Reshaping a minibinder against an N-acetyltransferase

The patch of this N-acetyltransferase that our binder covers runs from a set of beta strands, across neighboring loops, to a helix. It offers a mix of greasy side chains, charged groups and backbone atoms available for hydrogen bonds.

The target sequence: MATEFSDQTDASRYAMHVDGELVGVLDYRILGDSISLTRAFTVPHHRGKGYAAQLVEYAVGEIEKGGTLRIVPMCWYVADWFEAHPDRAALLQRRAG

The starting design, an 88-residue minibinder: MSARVLRIVGMMYIYAVASGIDERLARRILSDFVREVRRRDFREALREAFRRMREYAIANGFGEEDIEDLNKSEEYYERLLAEEFEAQ

Backbone model:
């Protein structure tokens, strides 16, 4: 089983593939010093396998590595993810650049 | 209307367009929401805004999972708005 994550910058989304098949995406929009995570979508027959959580974890890690953007959860799934991961809540706060 | 409420409205607009709601319709729905929330309970205004989004989604062949995403997102935006309208 090959799990691959990517940042599809031309489409403004993070994507997750499993064995070459797209299983989920996480749309984003960068505006100023913020990155909004606007929609999380998992392909219906791939739901219930933890893929959305893995994709959010990947995206949050990539944004953290970038070091400057504040995350704005615009959809319910991302907001729920941060409630479940309070140790990552600092990424929701503005950082002086 | 407070800057925080206006920001939440902007978030709902971006979410709606990202979810596939027609951009012109999303703008009208949320413009109507802004007017309605000044005259009536915010929960009623929010329910109407998302009812219109679901109506569009159904008419345009969106799947059940898309409708569920709209339902769950309505609950999320209700929580955000409640924090602003019911804060001390």
């Amino acid at each position: 089983m090959a799990t691959e994550f990517s940042d599809q910058t031309d489409a403004s989304r993070y994507a997750m593939h499993v064995d070459g098949e797209l299983v989920g995406v996480l749309d984003y929009r960068i505006l100023g010093d913020s990155i909004s995570l606007t929609r999380a979508f998992t392909v219906p027959h791939h739901r219930g396998k933890g893929y959305a959580a893995q994709l959010v974890e990947y995206a949050v890690g990539e944004i953290e590595k970038g070091g400057t953007l504040r995350i704005v959860p615009m959809c319910w799934y991302v907001a729920d993810w941060f409630e479940a991961h309070p140790d990552r809540a600092a990424l929701l706060q503005r950082r002086a650049g | 209307m407070s800057a925080r409420v206006l920001r939440i409205v902007g978030m709902m607009y971006i979410y709606a367009v990202a979810s596939g709601i027609d951009e012109r319709l999303a703008r009208r729905i949320l413009s109507d929401f802004v007017r309605e929330v000044r005259r009536r309970d915010f929960r009623e205004a929010l329910r109407e805004a998302f009812r219109r989004m679901r109506e569009y989604a159904i008419a345009n062949g969106f799947g059940e999972e898309d409708i569920e995403d709209l339902n769950k997102s309505e609950e999320y935006y209700e929580r955000l708005l409640a924090e602003e309208f019911e804060a001390q």

At the outset, binder helix 1 rests M11 and I14 against the target's M74. Binder helix 4 lays Y76 along target residues 73 to 76 and forms salt bridges with the target's R39, R47 and D80. Both chains have an aromatic residue at position 76: Y76 is the binder's and W76 is the target's.

Each mutant is made from, and compared with, the best design so far, which we call the working design. All structures and outcomes here are computed predictions, not measurements.

Mutant 1. Together, D69→Y and Y77→W appear to impair binding. In the working design, D69 hydrogen-bonds to the target's W76, and Y77 to the backbone of the target's M74. The mutant cannot be placed reliably, so its contacts are unknown. Losing either bond or adding bulk could be responsible, and neither swap can be blamed alone.

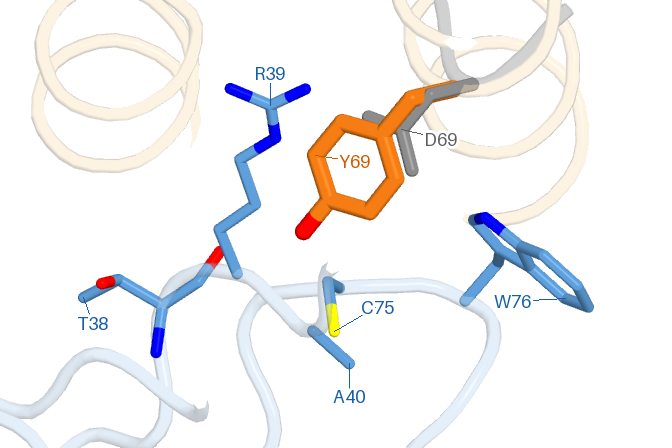
D69→Y, overlaid on the working design's pose, with the old side chain in gray, the new one in orange and target residues, including R39 and W76, in blue. Each close-up shows one of several predicted models, with close polar atoms joined by dashes; a bond that most other predictions lack is treated as absent in the text.

Mutant 2. Assuming the binder acquires I14→W, the complex is predicted to be about as stable as before. Isoleucine touches the target's M74, and tryptophan keeps that contact while also reaching the target's R29. The extra reach brings no clear benefit, so I14 stays.

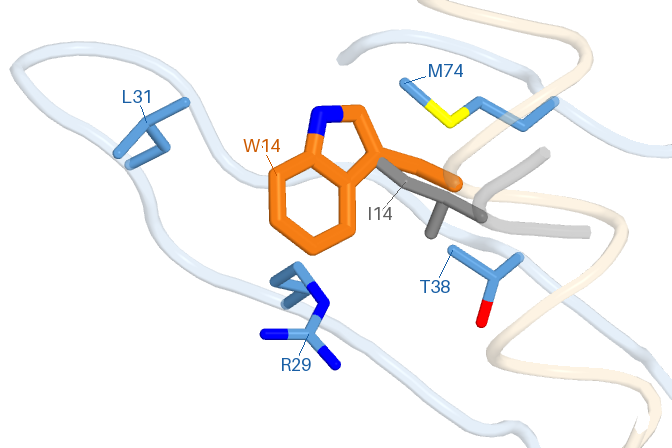
I14→W beside target residues R29, L31, T38 and M74.

Mutant 3. Y76→M probably impairs binding, according to the prediction. The tyrosine hydrogen-bonds to the backbone of the target's P73 and nestles against that residue and its neighbors M74, C75, W76 and A79. The mutant's position is uncertain, but methionine has neither the ring nor the hydroxyl, which plausibly explains the loss.

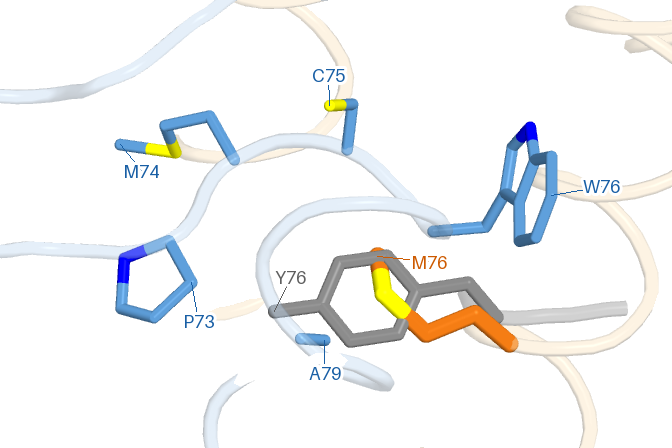
Y76→M among target residues P73, M74, C75, W76 and A79.

Mutant 4. D66→Y appears to weaken predicted binding. Aspartate forms a salt bridge with R39 on a target strand, something a neutral tyrosine cannot do. No trustworthy arrangement emerges for the mutant, so the missing charge is only a likely cause.

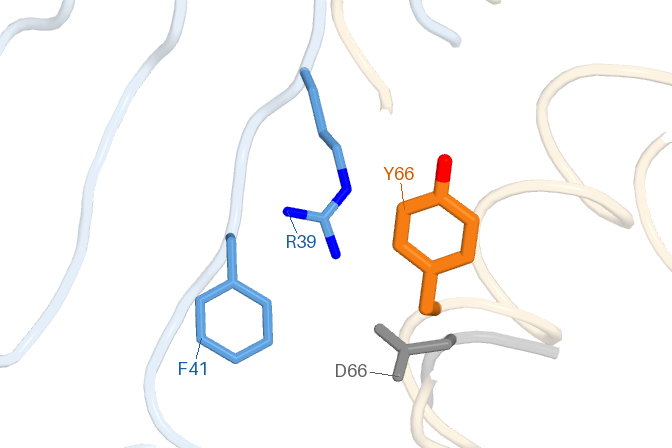
D66→Y near the target's R39 and F41.

Mutant 5. With D69→E, the complex is expected to stay about as stable. Glutamate keeps the negative charge and adds one carbon. Whether it preserves aspartate's hydrogen bond to the target's W76 is unclear, because the mutant's placement is unreliable. The starting sequence remains the working design.

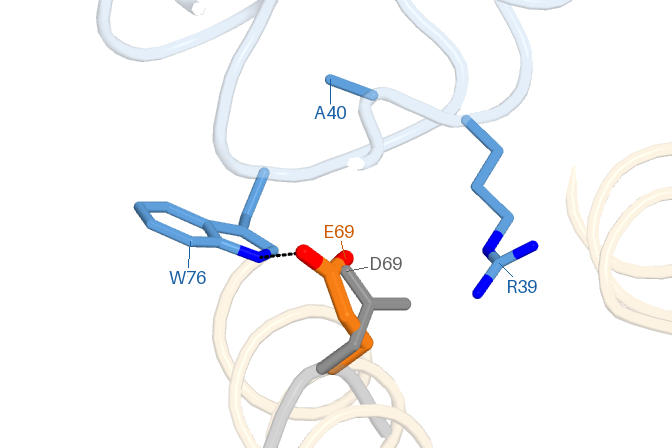
D69→E alongside target residues R39, A40 and W76.

Mutant 6. Y76→R is predicted to impair binding. A flexible, charged side chain replaces the ring that lies along the target's P73 to W76, and the new contacts cannot be established. Since both methionine and arginine fall short, this site seems to prefer tyrosine's combination of a flat surface and a hydrogen-bonding tip.

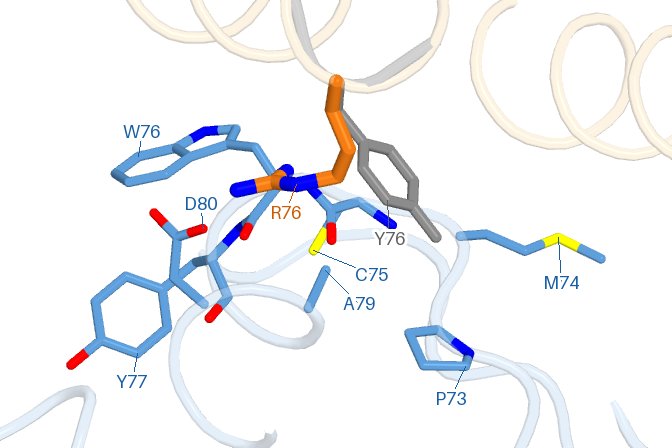
Y76→R, overlaid on the working design's pose, with target residues including P73, M74, W76 and D80.

Mutant 7. The pair M11→W and Y15→M appears to improve predicted binding greatly. W11 sits against the target's V72 and M74, as methionine did, and its broad ring may cover this hydrophobic spot more fully. Y15 only grazed the target's T38 and M74, and M15 just brushes M74. Meanwhile, the binder's Y76 loses its contact with that methionine. This mutant cannot divide the credit between the swaps, and both enter the working design.

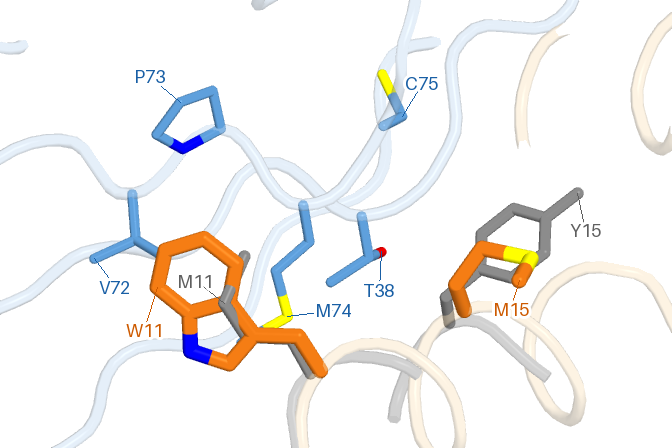
M11→W and Y15→M with target residues including T38, V72 and M74.

Mutant 8. Assuming the binder takes on D69→N, the modelled complex will be about as stable as before. Asparagine retains the hydrogen bond to the target's W76, suggesting that the negative charge here is dispensable. With nothing clearly gained, D69 stays.

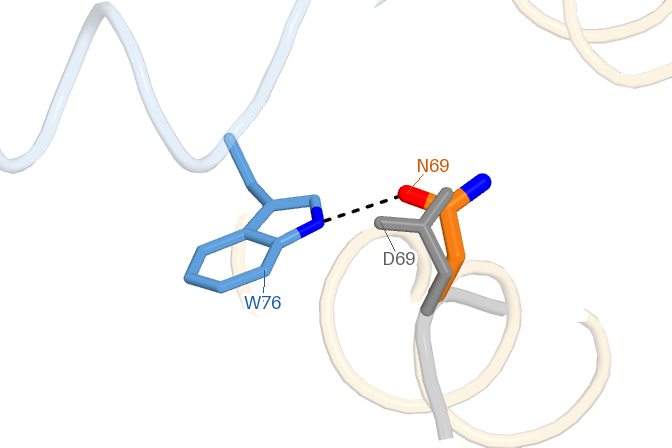
D69→N next to the target's W76.

Mutant 9. S73→N probably improves binding in the computed complex. Serine hardly reaches the target's W76, whereas the longer asparagine leans on it and hydrogen-bonds to its backbone. Backbone groups move less than most side chains, so this bond may help hold helix 4 in place. N73 joins the working design.

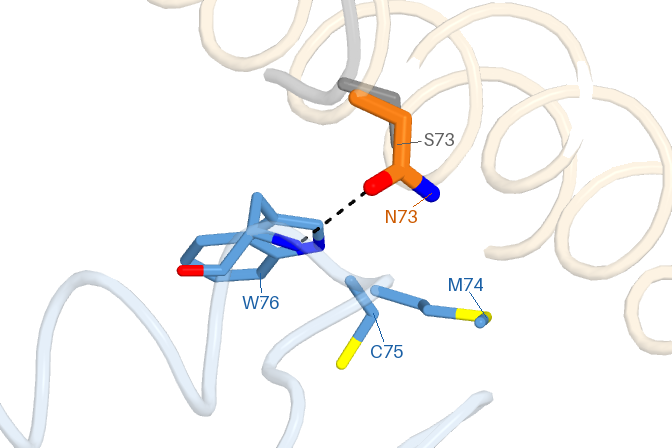
S73→N beside target residues M74, C75 and W76.

Mutant 10. A18→R appears to impair predicted binding severely. Alanine only skims the target's T38 and R39. Arginine forms a salt bridge with the target's D27, presses against R39 and hydrogen-bonds to it through the binder backbone. The binder's R79 also gains a salt bridge with the target's E83. These favorable-looking contacts do not explain the result, though fitting a large positive side chain beside the target's R39 could be costly. A18 stays.

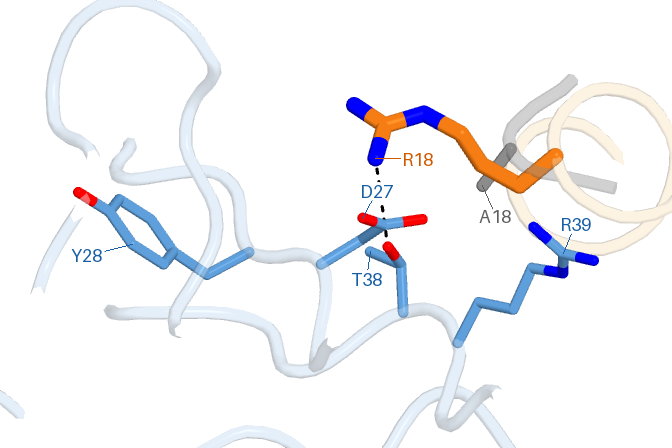
A18→R with target residues D27, Y28, T38 and R39.

Mutant 11. If the binder acquires M15→Y and K72→M, the complex is predicted to be far less stable. Position 15 makes only glancing contact with the target's T38 and M74 either way, and M72 rests on the target's W76 as lysine did. The binder's N73 even adds a contact with the target's C75. The contacts leave the drop unexplained, and either swap or both could cause it. Neither is kept.

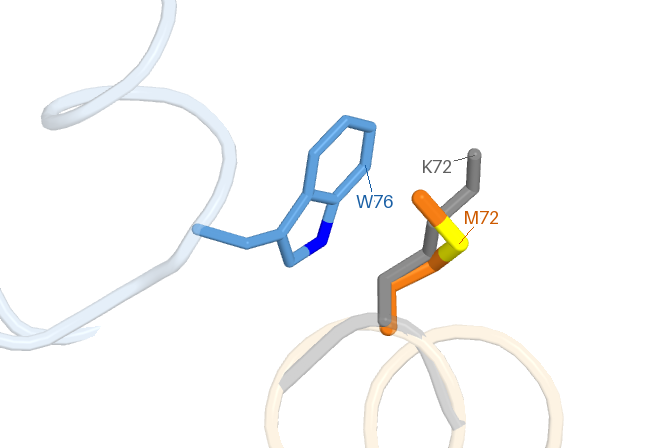
K72→M against the target's W76.

Mutant 12. I14→W is predicted to improve binding, and it is carried forward. In this working design, isoleucine already touches the target's R29 and M74. Tryptophan has the same partners, but may offer them more surface. The same swap was neutral in mutant 2, so its value seems to depend on the changes made since, perhaps those nearby at binder positions 11 and 15.

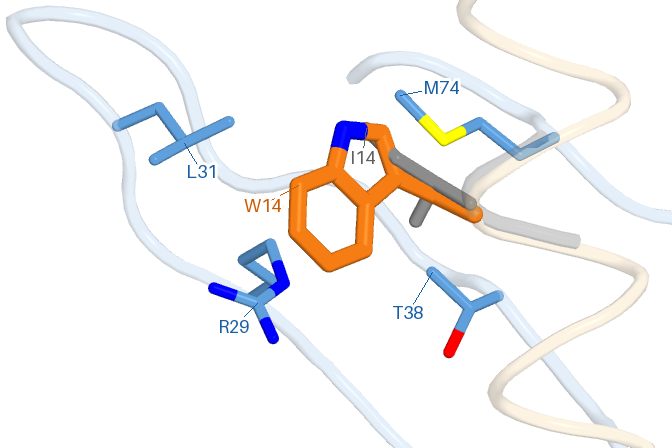
I14→W with the target's R29, L31, T38 and M74.

Mutant 13. D69→E appears to impair binding in the modelled complex. Glutamate keeps the hydrogen bond to the target's W76 and also lies against that residue, so no lost contact accounts for the result. The swap was neutral in mutant 5, and the altered interface may accommodate its extra length less easily. It is dropped.

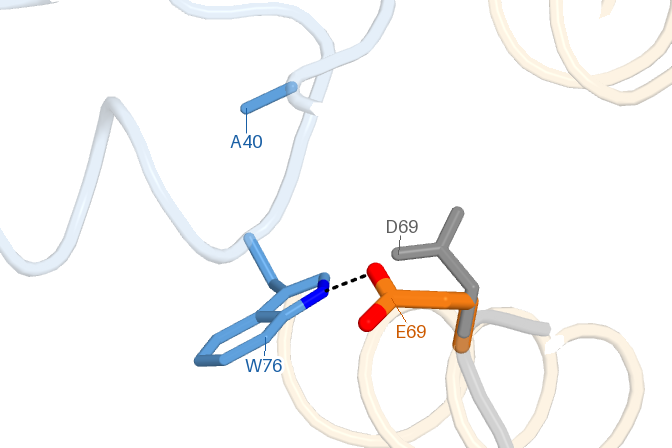
D69→E near target residues A40 and W76.

Mutant 14. Given W11→F, the complex is expected to be much less stable. Phenylalanine meets the same target residues, V72 and M74, with a smaller ring. This single swap shows that W11 matters in its own right in these predictions, and suggests that its breadth counts for more than simply being aromatic. W11 stays.

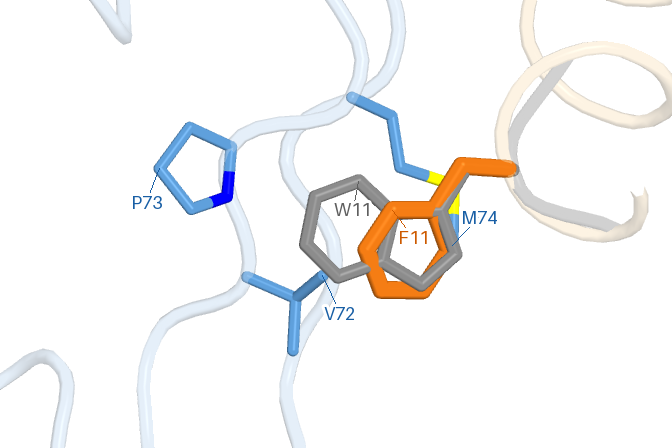
W11→F beside target residues V72, P73 and M74.

Mutant 15. E65→I probably makes little difference to predicted binding. Both side chains lie against P44 and R47 in a target loop, which seems to accept either a charged or a greasy neighbor. The working design keeps E65.

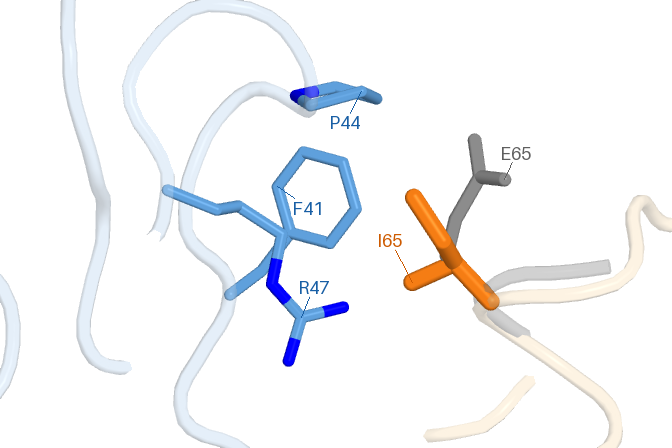
E65→I with target residues F41, P44 and R47.

Mutant 16. D69→I appears to improve predicted binding, and it enters the working design. Isoleucine gives up the hydrogen bond to the target's W76 and instead settles against the target's F41. A compact hydrophobic contact may be worth more here than a polar bond that must compete with water. That fits the lack of any gain from asparagine or glutamate.

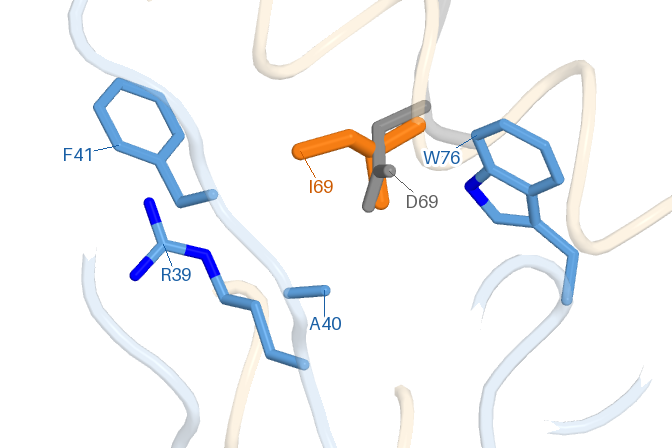
D69→I among target residues R39, A40, F41 and W76.

The best design overall is mutant 16, which carries M11→W, I14→W, Y15→M, D69→I and S73→N. It is predicted to bind far better than the starting design, and its interface is modelled with confidence.

Its sequence: MSARVLRIVGWMYWMAVASGIDERLARRILSDFVREVRRRDFREALREAFRRMREYAIANGFGEEDIEILNKNEEYYERLLAEEFEAQ

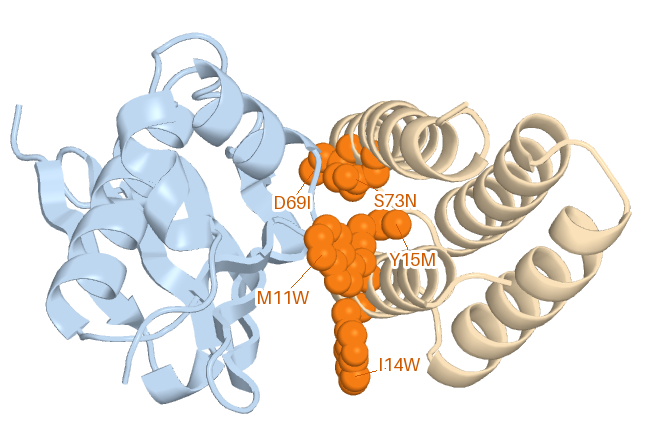
The whole final complex, with the target in pale blue, the binder in pale orange and the side chains that differ from the start as orange spheres.

So what does this target want from a binder? On helix 1, the predictions favor broad aromatic side chains around the target's M74, with W11 also covering the target's V72 and W14 reaching its R29. They also prefer a small alanine to arginine at binder position 18, beside the target's T38.

On helix 4, they favor Y76 and N73, which each combine close packing with a hydrogen bond to the target backbone, and a hydrophobic I69 against the target's F41. The binder's Y77 adds a bond to the backbone of the target's M74, though it is never tested alone. Salt bridges complete the interface, linking binder D66 to target R39, binder E65 and E68 to target R47, and binder R79 to target D80 and E83. Of the two tested, D66 looks worth keeping, while E65 tolerates isoleucine.

The predictions argue against shrinking the binder's W11, replacing its Y76 with a flexible side chain, lengthening position 69 to glutamate, or making the paired swaps of mutants 1 and 11. They also give no reward for extra contacts as such, so a swap is best judged in the design that will carry it.